Mutating a minibinder against a Cellvibrio DUF3019 domain-containing protein

The target was a DUF3019 domain-containing protein from Cellvibrio: MARFIQGIWIALLLLPVKNAYAINETTATTNPVSASLLLTPARCVALHQGQICYQRVQISWSSSAVGNYCVYMEEQAQPLHCWQEQTQGTLVFEFASDSSRLLQLKNAQQNIVAEASMEVAWVYKANTRRKTHWRLF

The starting binder: NPNLTYPEYVRLYRAHLRRLRRNIRQTERDLRRMRRRGDSEEFIRLIAQFLENIRQSLESAIAEYRRVRAEHRRQNQ

Backbone model:
Amino acid sequence: MARFIQGIWIALLLLPVKNAYAINETTATTNPVSASLLLTPARCVALHQGQICYQRVQISWSSSAVGNYCVYMEEQAQPLHCWQEQTQGTLVFEFASDSSRLLQLKNAQQNIVAEASMEVAWVYKANTRRKTHWRLF
Amino acid sequence: NPNLTYPEYVRLYRAHLRRLRRNIRQTERDLRRMRRRGDSEEFIRLIAQFLENIRQSLESAIAEYRRVRAEHRRQNQ
Repeated sequence: MARFIQGIWIALLLLPVKNAYAINETTATTNPVSASLLLTPARCVALHQGQICYQRVQISWSSSAVGNYCVYMEEQAQPLHCWQEQTQGTLVFEFASDSSRLLQLKNAQQNIVAEASMEVAWVYKANTRRKTHWRLF
Repeated sequence: NPNLTYPEYVRLYRAHLRRLRRNIRQTERDLRRMRRRGDSEEFIRLIAQFLENIRQSLESAIAEYRRVRAEHRRQNQ
């Protein structure tokens, strides 16, 4: 009954990376899995410090090993999205937070294989001046 | 939350929509104030983008709310 809360906009699949690398089960028995997680954009700008910042983000991941992967936002038990038997995936996600958040790509064993940070910045800091420089500027 | 009943979902989601609308109105007022006092065009453009991002989030939230309600009606026919 509660499964109606999740909003998934558009999952865009990245083009298959057929020639980038070839890792199979034989070579992967001792080789570490390489994975990446990319946020586009990786920054959300709000007006005042402490205000909820809203940003549509494209989340893209890739891995050297075929498997089941999920993307999580830190401290949330439910994943944003999961993929079965894939080496890559995309998701359009509506970010909304009053603070920077870590996103994590986890494999089927719940190991974190890649991380990325969604940074939140403000035009006006607690410095009381409206022209205060951003923390990241 | 995976354990919400449909009435709980509706109540919480309507509160979410009201919060988004309130934030839009507040940001519109702030933007007018910034323009009146002659804040830099760079800051005005950044806040205008923030306002557009909230509007987009509201549009997305309304579409999702309509989708969920339509699905609920089908399940109860």

All structures and binding outcomes here were estimated by computation, and none was measured.

1. R19H+F43D was predicted to boost binding. The starting design had no reliable placement on the target, whereas this one settled with Asp43, in binder helix 2, against target Val123. His19, in helix 1, only grazed target Ile52 and Tyr54. Neither mutation was tested alone, so the credit could not be divided. The pair was carried forward in the parent, meaning the best design so far.

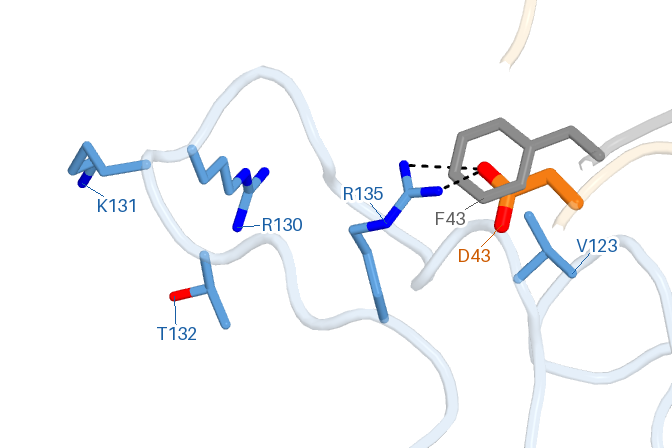
F43D near target Val123, Arg130 and Lys131, with the old side chain gray, the new one orange and target residues blue. Here and below, any dashes link polar atoms that lie close in one sampled model; the text counts only contacts that most of the models share.

2. With N23R, predicted affinity fell sharply. The parent's Asn23, in helix 1, hydrogen-bonded to target Tyr54, and the variant could not be placed reliably. In this parent's pose, a short amide may have fitted beside the tyrosine better than a long, charged side chain.

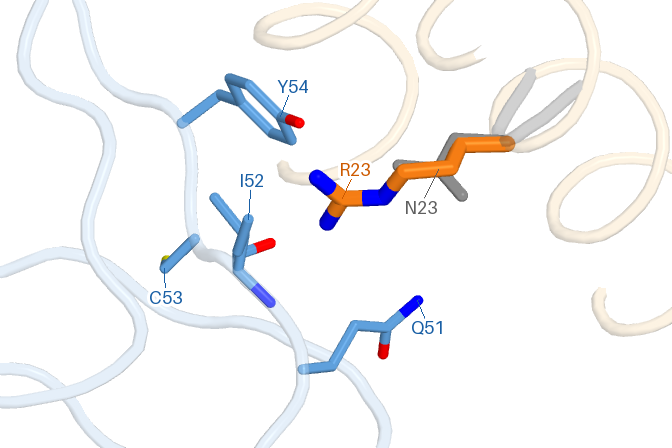
N23R laid onto the parent's pose, beside target Gln51, Ile52, Cys53 and Tyr54.

3. L4I was strongly disfavored by the calculation. Leu4 lay in the binder's N-terminal loop without a lasting target contact, yet swapping it for its isomer left the binding mode uncertain. The contacts did not explain this.

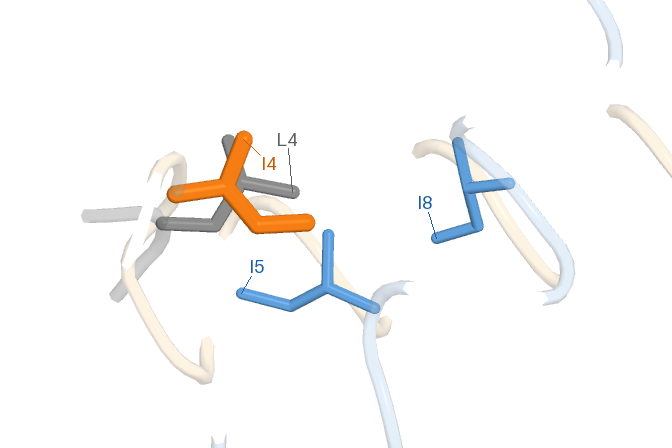
L4I overlaid on the parent's pose, with target Ile5 and Ile8.

4. L4F was predicted to be very harmful too. An aromatic ring at this loop position also left no dependable complex, again with no lost leucine contact to blame.

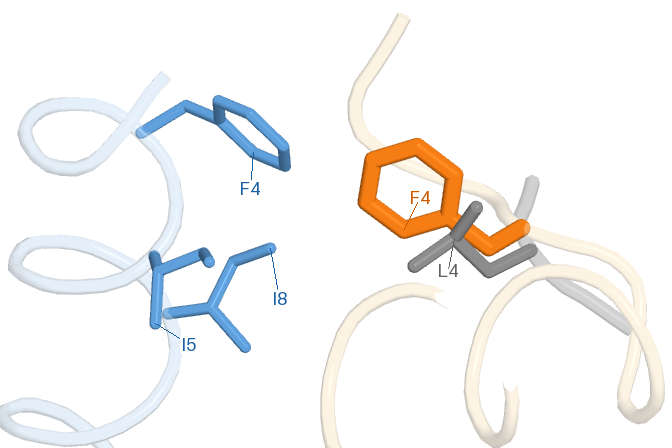
L4F with target Phe4, Ile5 and Ile8.

5. The N1T+R67P variant was predicted to bind far more weakly. Neither the binder's loop residue Asn1 nor its helix 2 residue Arg67 had touched the target consistently, but the docking became unreliable. Proline lacks a backbone NH and may have disrupted the helix, although this trial did not separate the mutations.

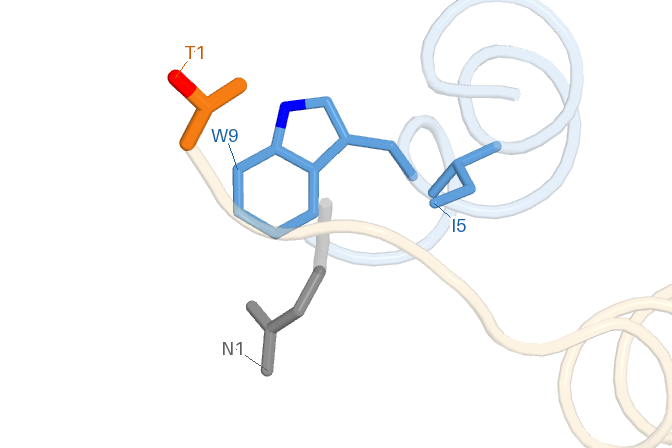
N1T laid onto the parent's pose, with target Ile5 and Trp9.

6. I54M was predicted to diminish binding. The binder's Ile54, in helix 2, had rested against the target's Tyr54, and methionine gave no well-defined complex. Both side chains are hydrophobic, so isoleucine's stiffer, branched shape probably mattered.

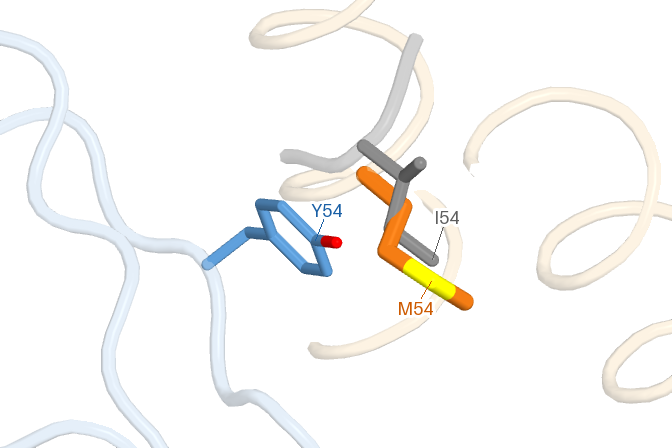
The binder's I54M beside target Tyr54.

7. Predicted affinity fell steeply with Q75W. Gln75, near the end of binder helix 2, had made no persistent target contact, so the interface offered no clear reason why tryptophan left the placement in doubt.

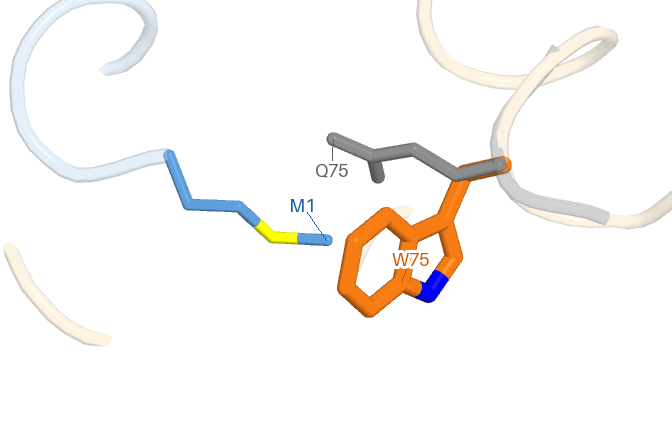
Q75W overlaid on the parent's pose, with target Met1.

8. The calculation disfavored S57V. Ser57, in binder helix 2, had sat against target Tyr54, and the valine variant found no convincing fit. Valine branches close to the backbone, which may have crowded this spot without providing enough reach for new contacts.

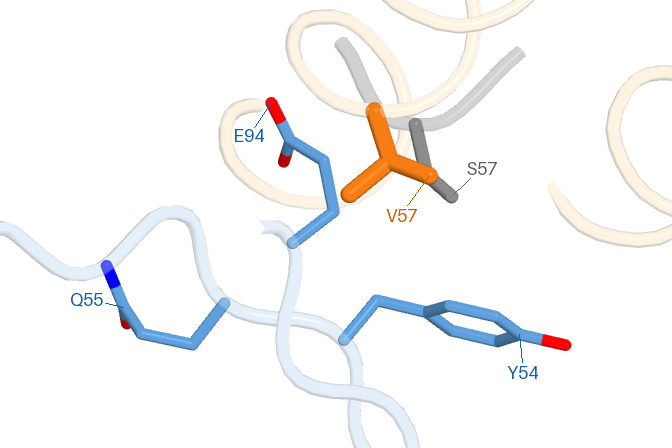
S57V with target Tyr54, Gln55 and Glu94.

9. D30Q was predicted to diminish binding greatly. Asp30, in binder helix 1, had lain against target Leu47, while the longer, neutral glutamine left the complex unresolved. Either length or charge could have been responsible.

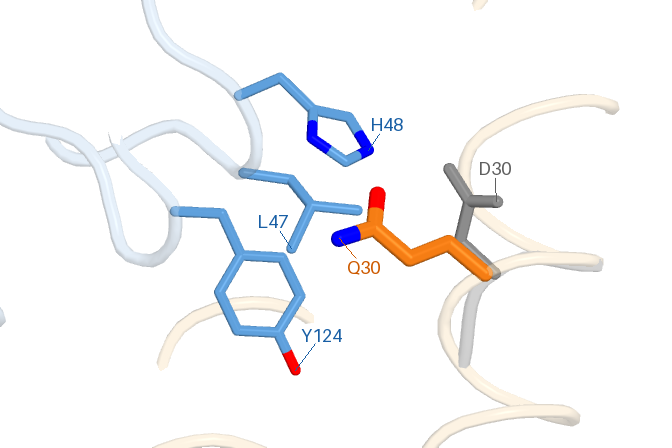
D30Q laid onto the parent's pose, with target Leu47, His48 and Tyr124.

10. L20H+I54Q was predicted to be severely harmful. The binder's Leu20 and Ile54, one from each helix, had both pressed against target Tyr54, and no trustworthy arrangement remained without them. Polar replacements plausibly spoiled the ring's hydrophobic surroundings, though either mutation could have dominated.

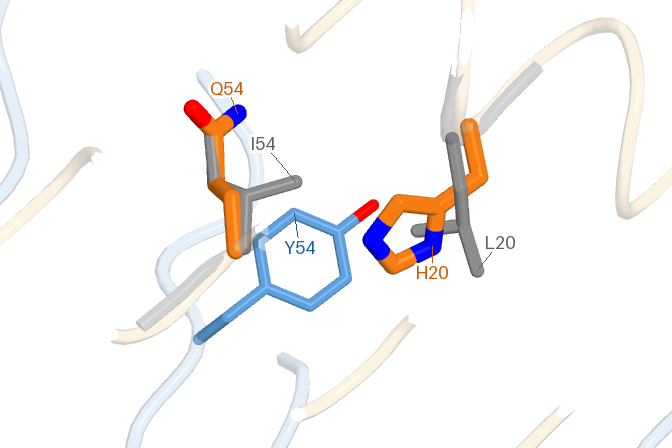
L20H+I54Q overlaid on the parent's pose, around target Tyr54.

11. The I54Y variant was predicted to bind much more weakly. Replacing the binder's isoleucine next to target Tyr54 with a second aromatic ring gave no reliable docking. Together with the methionine result, this suggested a space suited to a compact aliphatic side chain.

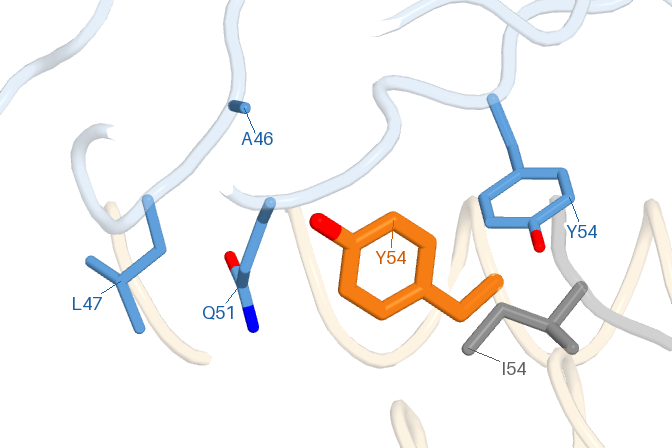
The binder's I54Y with target Ala46, Leu47, Gln51 and Tyr54.

12. P2F was heavily disfavored by the calculation. Pro2, in the binder's N-terminal loop, had no stable partner on the target, and the contacts could not account for the variant's uncertain placement.

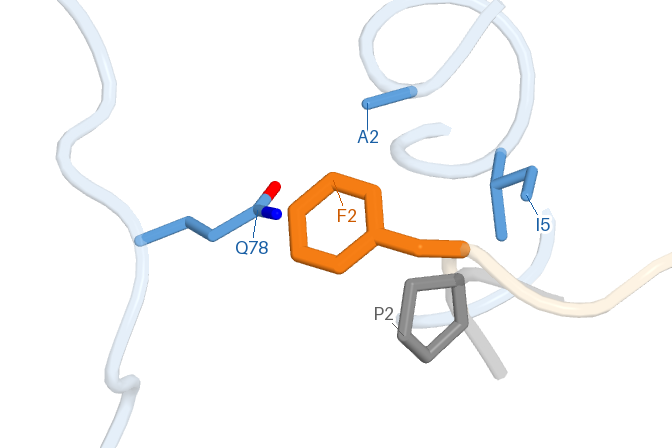
P2F laid onto the parent's pose, with target Ala2, Ile5 and Gln78.

13. N23K made predicted affinity fall a long way. It removed the binder amide that hydrogen-bonded to target Tyr54, and no clear binding mode emerged. As in trial 2, a long, positive side chain apparently could not replace that bond in this parent.

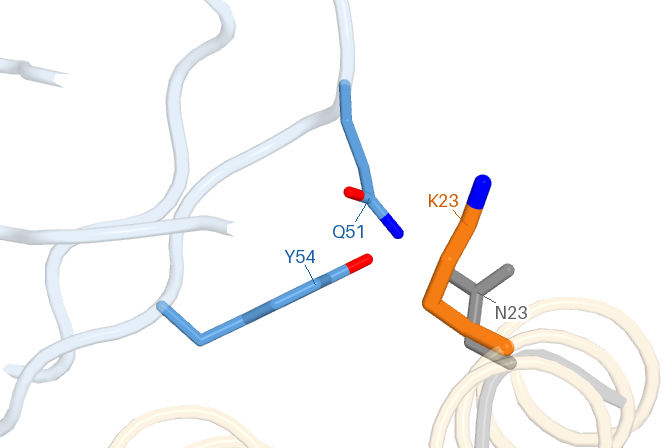
N23K overlaid on the parent's pose, with target Gln51 and Tyr54.

14. S57F was predicted to be helpful and became the new parent. Where the binder's serine had touched only target Tyr54, phenylalanine also reached Gln55, Glu94, Phe95 and Ala96. The binder shifted, and its Ser60 lost contact with target Glu94. The broad ring probably paid off by spanning residues from two target strands, a reach that valine lacked.

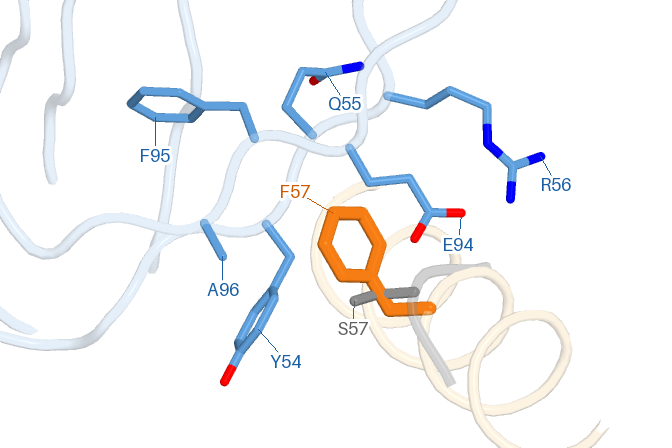
S57F with target Tyr54, Gln55, Arg56, Glu94, Phe95 and Ala96.

15. With F50Q, predicted affinity rose greatly, and the mutation was kept. Phe50, in binder helix 2, had leaned on target Ala46 and Gln51. Glutamine instead hydrogen-bonded to the backbone of target Val45 and Tyr54 while nestling against Cys53 and Tyr54. An amide can both donate and accept hydrogen bonds, which likely suited the available backbone groups of these strands. The pose moved again, bringing binder Ile47 against target Ala46 and restoring the bond from binder Asn23 to target Tyr54.

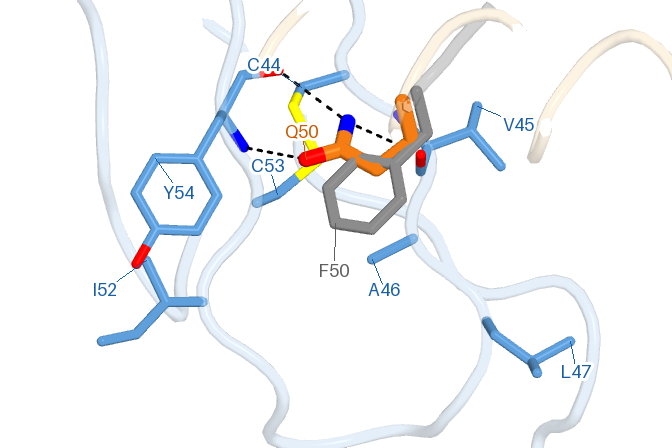
F50Q among target Val45, Ala46, Cys53 and Tyr54.

16. N23R, made on this newer parent, was predicted to boost binding and was retained. The binder gave up asparagine's hydrogen bond to target Tyr54 and shifted, with Arg23 lying against target Gln51 and hydrogen-bonding to the backbone of Ile52. The same mutation had been strongly disfavored in trial 2. Presumably Phe57 and Gln50 had since repositioned or secured the binder enough for arginine's reach to become useful.

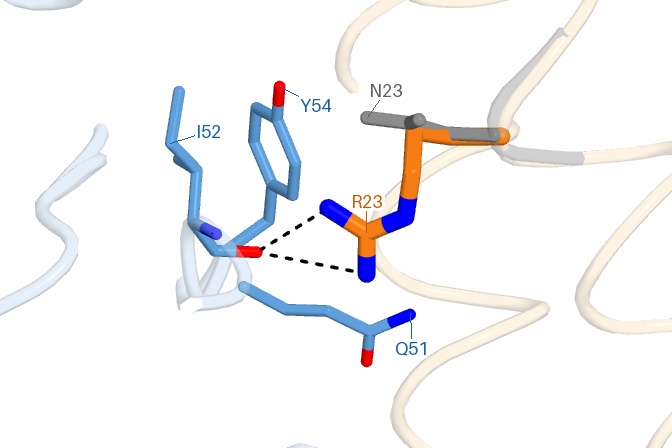
N23R with the earlier binder laid onto the new pose, beside target Gln51, Ile52 and Tyr54.

The best design overall carried R19H+N23R+F43D+F50Q+S57F, had a confidently modelled interface, and was predicted to bind far more tightly than the start: NPNLTYPEYVRLYRAHLRHLRRRIRQTERDLRRMRRRGDSEEDIRLIAQQLENIRQFLESAIAEYRRVRAEHRRQNQ

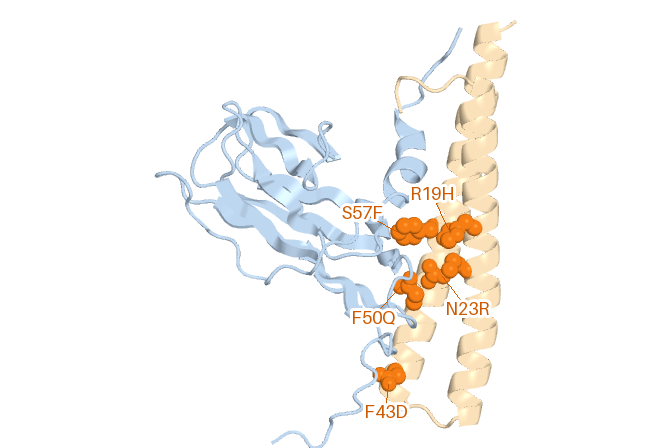
The final complex, with the target pale blue, the binder pale orange and side chains that differ from the start as orange spheres.

For this target, the predictions favored a binder built around target Tyr54 and its neighboring strands. The clearest preferences were a large aromatic at binder position 57, bridging toward target Glu94 and Phe95, and glutamine at 50, bonding to the target backbone. Arginine at 23 was favored only in the design that already had both. The binder's aliphatic Leu20 and Ile54 flanked target Tyr54, while His19 hydrogen-bonded to that residue and Asn53 to its backbone.

Around this center, the final model placed binder Asp30, Met34 and Ile47 against target Leu47, Asp43 against target Val123, and Arg37 and Asp39 in hydrogen bonds with target Tyr124. Binder Ser60 bonded to target Arg56 and Glu94, and binder Tyr9, Tyr13 and Val68 gathered around target Ile8. Most of these contacts were never tested individually.

The predictions argued against methionine or tyrosine at binder position 54, polar residues at 20 and 54 together, valine at 57, glutamine at 30, and long positive side chains at 23 in the earlier pose. They also disfavored every variant with mutations near the binder's ends, so a residue without a steady target contact was not necessarily free to change.